Scientist: A protein surface that mixes charged side chains with leucines poses a chemical problem: a binder must cover the greasy parts without stranding charges away from water. Our target is an annexin from Prochlorococcus, possibly just one domain, and our binder is a nanobody, numbered sequentially rather than by an antibody scheme.

Target: MKEMHNENNIMTSSAKKYNHYQNSSNKYSEFDKRKLRGKMNNLFNGSAEDKLKALNLAEELADKSTLPILRRGLKDMDPEIVELSASLIGKFK

Starting nanobody: EVQLVESGGGLVQAGGSLGLSCSASGLTIDAYPMGWYRQAPGKQREFVARISLLGSTDYADTVKGRFTISRDNAKNTVYLQMNSLKPEDTAVYYCSSGIAFRDVYWGQGTLVTVSS

Here is the predicted structure of the unmutated complex.
Amino acid sequence: MKEMHNENNIMTSSAKKYNHYQNSSNKYSEFDKRKLRGKMNNLFNGSAEDKLKALNLAEELADKSTLPILRRGLKDMDPEIVELSASLIGKFK
Amino acid sequence: EVQLVESGGGLVQAGGSLGLSCSASGLTIDAYPMGWYRQAPGKQREFVARISLLGSTDYADTVKGRFTISRDNAKNTVYLQMNSLKPEDTAVYYCSSGIAFRDVYWGQGTLVTVSS
């Protein structure tokens, strides 16, 4: 009963203060973006933890150039990877 | 099970310094952006500092130049160095981790009291 989600909804507070998808294009050089995308592709060949790291890097990059990697994630056997990838793709709307 | 455990809080005089630690278990912090938030009595929890997987840092304007976030992935630990402390820095400090799915893990907090 005391688990009032709104009063303890740290997710909402964090989401309101941290949204870089609108300004992602200026944070990294195109050279750096290319290197990071390569790293993400390699991580997607690895363990579930490696794939999560790749998805977190894609979120940090926050750039449409990560869409091919995210679409690869939609085809993963792990339902969590699929769901996370879809969530990140949705942020580009 | 993910656990974030903060330590290093205490009583410190204004102008002093204090270092906080956040030990993580159940996740490997090099796969997650990490952060610190704080909550003073009667106030909403507010952002303090964040460090990305790649080492990029962001700070609240109220702490810039005084606070430094860092991470040691080998120790699975995140740090917050707080210098030039002010009474208005008094709060419970929480370690956080973010993930792409917007789930956020939180520690139980460590109290920092800055006396004048």
């Amino acid at each position: 009963m005391k688990e009032m989600h709104n009063e303890n909804n740290i997710m909402t507070s964090s989401a309101k203060k941290y949204n870089h998808y609108q300004n992602s294009s200026n944070k990294y050089s195109e050279f750096d973006k290319r290197k990071l995308r390569g790293k993400m592709n390699n991580l997607f060949n690895g363990s579930a933890e490696d794939k999560l790291k790749a998805l977190n890097l894609a979120e940090e990059l926050a750039d449409k150039s990560t869409l091919p990697i995210l679409r690869r994630g939609l085809k993963d056997m792990d339902p969590e990877i699929v769901e996370l990838s879809a969530s990140l793709i949705g942020k580009f709307k | 099970e993910v656990q974030l455990v903060e330590s290093g809080g205490g009583l410190v005089q204004a102008g002093g310094s204090l270092g906080l630690s956040c030990s993580a278990s159940g996740l490997t912090i090099d796969a997650y952006p990490m952060g610190w938030y704080r909550q003073a009595p009667g106030k909403q929890r507010e952002f303090v500092a964040r460090i990305s997987l790649l080492g990029s840092t962001d700070y609240a304007d109220t702490v810039k130049g005084r606070f430094t976030i860092s991470r040691d992935n080998a120790k699975n630990t995140v740090y917050l160095q707080m210098n030039s402390l002010k009474p208005e820095d008094t709060a419970v400090y929480y370690c956080s981790s973010g993930i792409a799915f917007r789930d956020v893990y939180w520690g139980q907090g460590t109290l920092v009291t800055v006396s004048s």

Colleague: Every structure and effect here comes from calculation, with none measured by experiment. The starting nanobody has no reliably predicted placement on the target.

Scientist: What does Leu54→Arg do in the binder's CDR2?

Colleague: It is disfavored by the calculation. Neither version docks convincingly, so contacts cannot explain why. Leu54 stays.

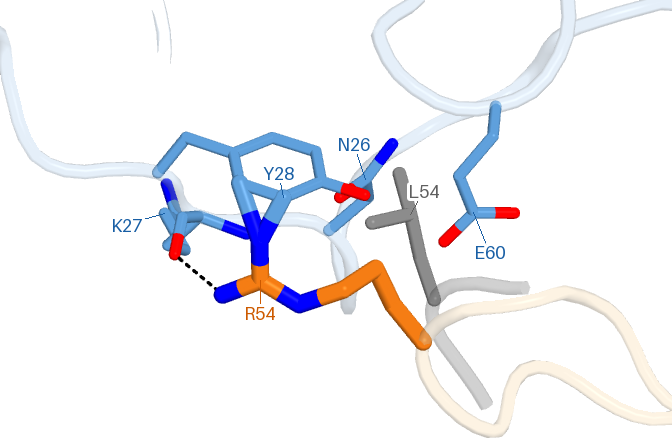
Leu54→Arg near target Lys27, Tyr28 and Glu60, with the old side chain gray, the new one orange and target residues blue. Only one of the repeated predictions is pictured each time, with dashes for its possible hydrogen bonds; a bond that most other predictions lack is treated as absent in the text.

Scientist: And Val104→Asp, in CDR3?

Colleague: That is computed to be neutral. The placement remains uncertain with the added acid, and valine is retained.

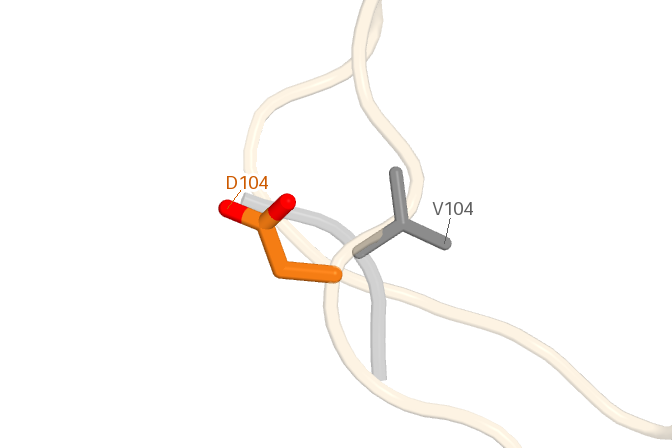
Val104→Asp, with no target residue close enough to draw.

Scientist: What about Arg102→Lys in the same loop?

Colleague: Predicted binding is essentially unchanged. Lysine preserves the positive charge and only grazes target Glu83 and Leu84. We keep arginine.

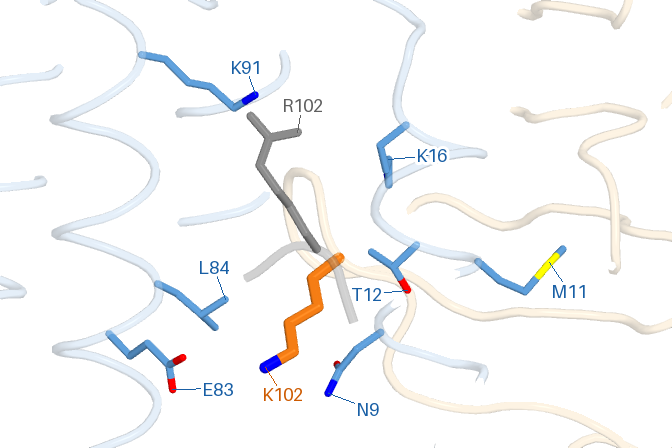
Arg102→Lys with target Glu83, Leu84 and Lys91.

Scientist: How does Arg50→Asn fare, in CDR2?

Colleague: It is predicted to improve binding, and this mutant becomes the working design. The nanobody now has a defined placement, although Asn50 makes no lasting contact with the target. The benefit may come from removing arginine's charge near a lysine-rich surface.

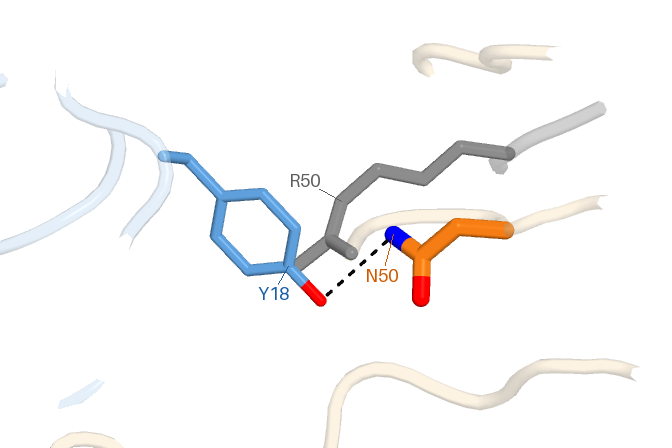
Arg50→Asn beside target Tyr18.

Scientist: Suppose we combine Asp58→Val in CDR2 with Ala100→Asn in CDR3.

Colleague: The pair is strongly disfavored by the calculation. Asp58 has no persistent target contact, while Ala100 makes a backbone hydrogen bond to target Asn56. The mutant loses its defined placement, and we cannot tell which substitution is responsible. Both are dropped.

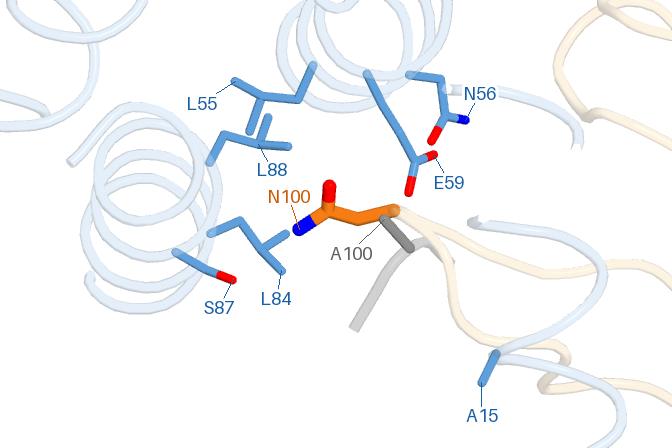
Ala100→Asn among target Leu55, Asn56, Glu59 and Leu84.

Scientist: And Ala31→Thr in CDR1 together with Ile99→Thr in CDR3?

Colleague: That is computed to be unfavorable. Ala31 fits against target Glu49 and Lys53, with a backbone hydrogen bond to Asn56, and Ile99 rests on target Leu52 and Leu84. With the threonines, the docking becomes uncertain. Crowding at the first position or lost hydrophobic contact at the second could explain it, and neither substitution is kept.

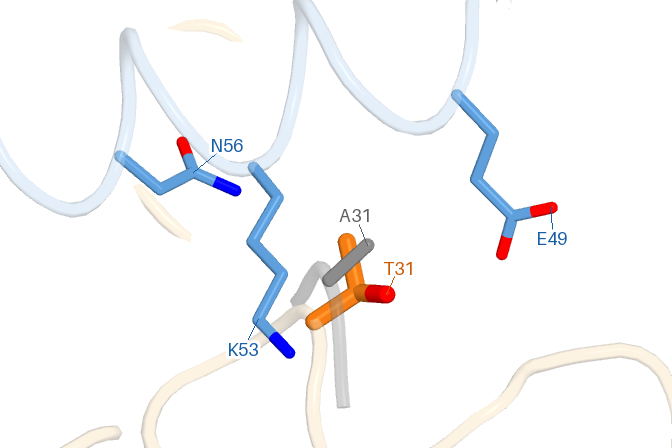
Ala31→Thr with target Glu49, Lys53 and Asn56.

Scientist: What happens with Leu53→Lys in CDR2?

Colleague: It is predicted to impair binding severely. The binder's Leu53 lies against target Lys53, Asn56 and Leu57, and its backbone hydrogen-bonds to Glu60. The mutant has no dependable placement, plausibly because it puts a positive charge beside another lysine and a leucine. Leu53 stays.

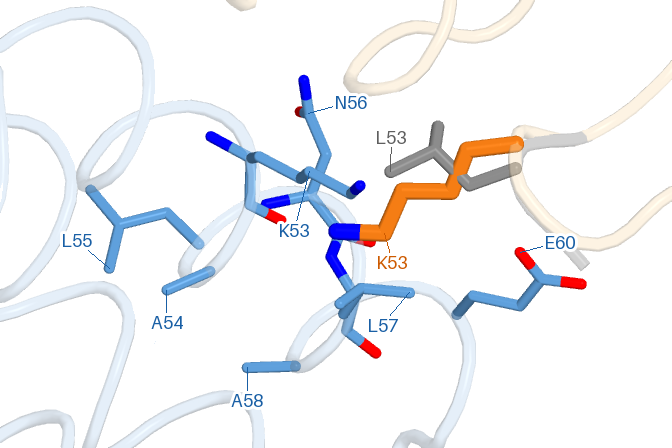
Leu53→Lys near target Lys53, Asn56, Leu57 and Glu60.

Scientist: What does Asn50→Tyr do?

Colleague: The calculation is about indifferent to it. Unlike asparagine, the ring reaches target Lys17, and as the nanobody shifts, its Asp58 gains a salt bridge to target Lys16. The position evidently accepts a large neutral residue, but the added contacts bring no net gain. Asn50 remains.

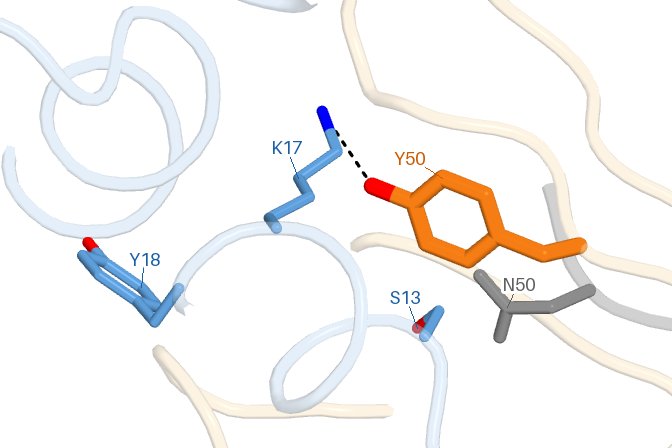
Asn50→Tyr with target Ser13, Lys17 and Tyr18.

Scientist: And Leu54→Lys?

Colleague: That is computed to be highly unfavorable. Leu54 nestles among target Tyr28, Leu36, Leu57 and Glu60, with a backbone hydrogen bond to Glu60. With lysine the placement is no longer reliable. Arginine also scored poorly here, suggesting that this largely hydrophobic patch resists a positive charge despite the nearby glutamate. Leucine is retained.

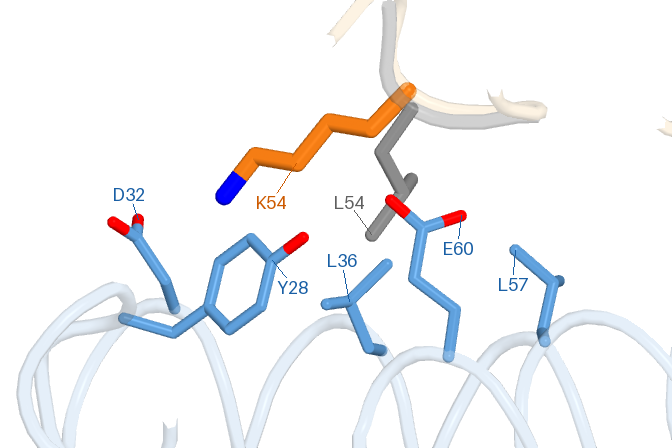
Leu54→Lys among target Tyr28, Leu36, Leu57 and Glu60.

Scientist: How about Ser52→Arg, also in CDR2?

Colleague: It is favored by the calculation and enters the working design. Serine hydrogen-bonds to target Glu60. Arginine reaches farther, forming a salt bridge with Glu59, hydrogen-bonding to His20 and the Lys17 backbone, and lying against His20 and Glu60. The nanobody shifts: its Gly55 and Ser56 gain hydrogen bonds to Glu60, while Ser56 loses one to target Lys27. A positive charge probably suits this position because it finds an acidic partner in polar surroundings.

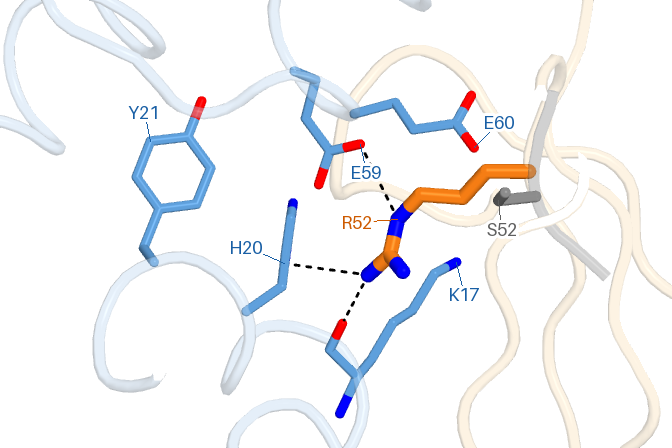
Ser52→Arg with target Lys17, His20, Glu59 and Glu60.

Scientist: What does Ile99→Phe do in CDR3?

Colleague: It is predicted to impair binding. Isoleucine touches target Leu52 and Leu84, whereas phenylalanine keeps only Leu52. The binder moves, and although Arg52 gains contact with target Glu59, it loses its hydrogen bond to His20. The salt bridge from binder Asp30 to target Lys53 goes too, as does the backbone hydrogen bond from Phe101 to target Tyr18. The ring seems to be the wrong shape, so Ile99 stays.

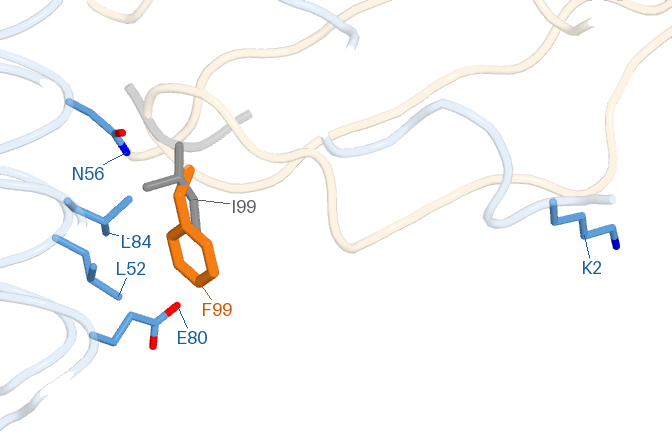
Ile99→Phe with target Leu52, Asn56 and Leu84.

Scientist: And Pro33→Leu in CDR1?

Colleague: That is disfavored by the calculation. Proline sits against target Asn56, while leucine only brushes it, Lys17 and Glu59. New hydrogen bonds appear elsewhere, but binder Tyr32, Arg52 and Gly55 lose theirs to target Glu49, His20 and Glu60, respectively. A longer nonpolar side chain apparently fits this polar spot poorly, and it is not adopted.

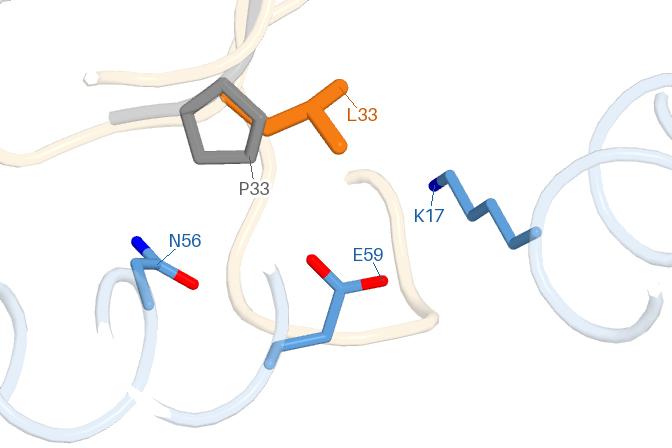
Pro33→Leu near target Lys17, Asn56 and Glu59.

Scientist: What about Pro33→Thr with Val104→Leu?

Colleague: Together they are computed to be favorable, and both join the working design. Thr33 hydrogen-bonds to target Asn56 through its side chain and backbone, where proline offers neither a hydroxyl nor a backbone NH. Leu104 reaches target Leu52, whereas valine only skims Glu3 and Met4. In the shifted complex, binder Gly98 also bonds to Asn56, Ile99 trades target Leu52 and Leu84 for Leu55, and Arg52 loses its hydrogen bond to His20. Either substitution, or both, could account for the gain.

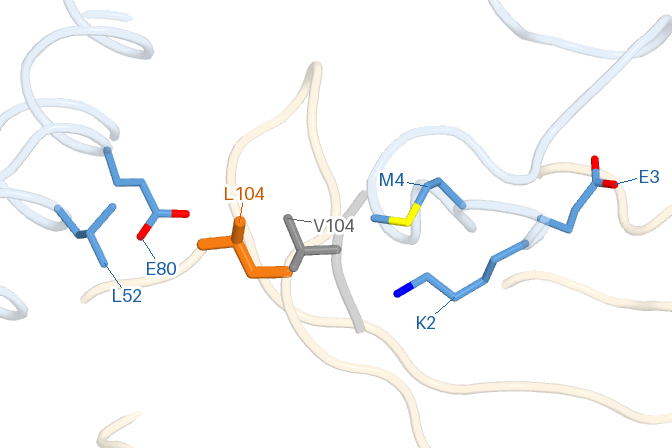
Val104→Leu with target Glu3, Met4 and Leu52.

Scientist: How does Ile99→Phe fare in this new setting?

Colleague: It is predicted to impair binding greatly. Isoleucine now lies against target Leu55, Asn56 and Glu59, but the ring sits by Leu52, Lys53 and Asn56. The nanobody repositions and gains some contacts, yet Asp30 again loses its salt bridge, and Ala31 loses its hold on target Glu49 and Asn56. In both settings the bulkier residue appears to disturb CDR1, so isoleucine remains.

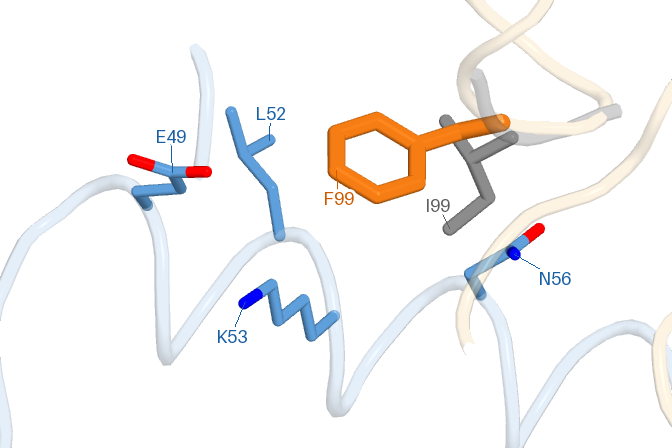
Ile99→Phe with target Glu49, Leu52, Lys53 and Asn56.

Scientist: And Asp103→Pro in CDR3?

Colleague: It is favored by the calculation and is carried forward. Neither residue touches the target consistently. Binder Ile99 gains contact with target Leu88, while Ser56 and Arg102 pack less against Glu60 and Glu83, respectively. Proline may stiffen the loop, or removing an acid may help, but the contacts do not settle it.

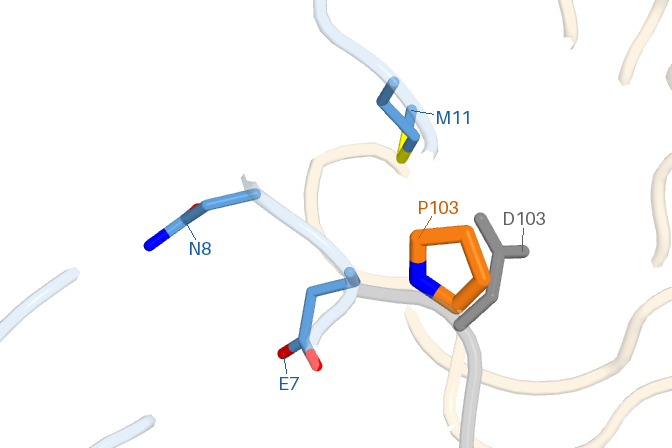
Asp103→Pro near target Glu7, Asn8 and Met11.

Scientist: What about Thr33→Tyr in CDR1 with Ser56→Tyr in CDR2?

Colleague: That mutant is computed to be very unfavorable. Tyr33 leans on target Asn56 and Glu59 and hydrogen-bonds to Glu59, but gives up threonine's bonds to Asn56. Tyr56 hardly reaches target Glu60, to which serine hydrogen-bonds. The binder shifts, and Arg52 loses packing against target His20 and Glu59. The rings may crowd these polar contacts, though neither can be blamed alone. Both are rejected.

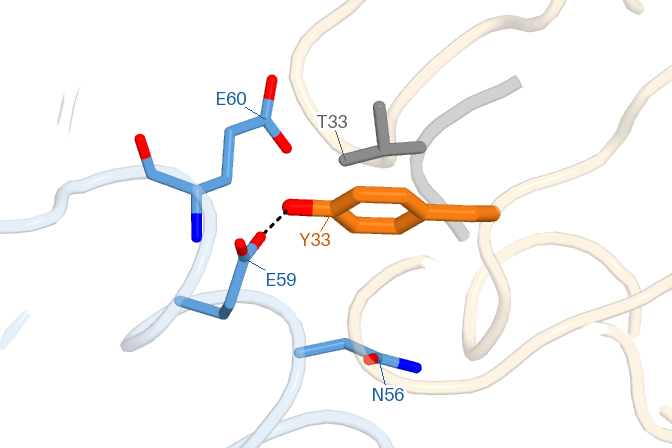
Thr33→Tyr with target Asn56, Glu59 and Glu60.

Scientist: Which design comes out best overall?

Colleague: The one carrying Pro33→Thr, Arg50→Asn, Ser52→Arg, Asp103→Pro and Val104→Leu. It is strongly favored over the start by the calculation, and its interface is predicted with confidence.

Final nanobody: EVQLVESGGGLVQAGGSLGLSCSASGLTIDAYTMGWYRQAPGKQREFVANIRLLGSTDYADTVKGRFTISRDNAKNTVYLQMNSLKPEDTAVYYCSSGIAFRPLYWGQGTLVTVSS

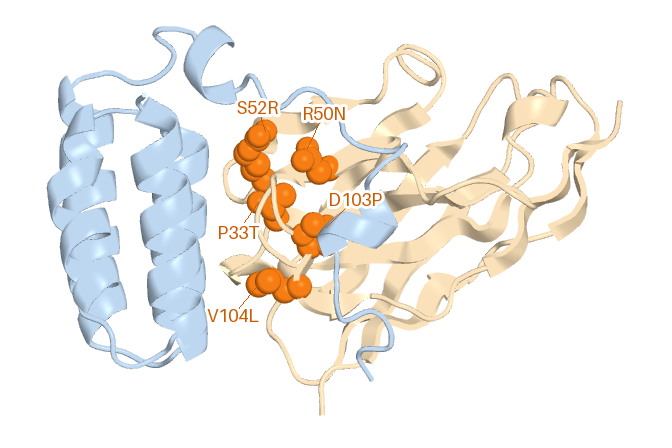
The final complex, with the target pale blue, the binder pale orange and side chains that differ from the start as orange spheres.

Scientist: So what does this target want from a binder?

Colleague: The predictions favor a close fit along the target helix from Glu49 to Glu60. In CDR1, Thr28 and Tyr32 hydrogen-bond to target Glu49, Asp30 pairs with Lys53, and the small Ala31 and Thr33 bond to Asn56. In CDR2, Arg52 pairs with target Glu59, leucines at 53 and 54 cover the patch around Leu57, and the loop's backbone and Ser56 bond to Glu60. In CDR3, Ile99, Phe101 and Leu104 cover the target's leucines 52, 55, 84 and 88, while Arg102 pairs with Glu7 and Glu83. Away from direct contact, a neutral residue at binder position 50 and proline at 103 are preferred.

The predictions argue against positive charges at binder positions 53 and 54, phenylalanine at 99, leucine at 33, and paired tyrosines at 33 and 56. They reward charges that find partners and hydrophobic side chains that fit without displacing neighboring loops.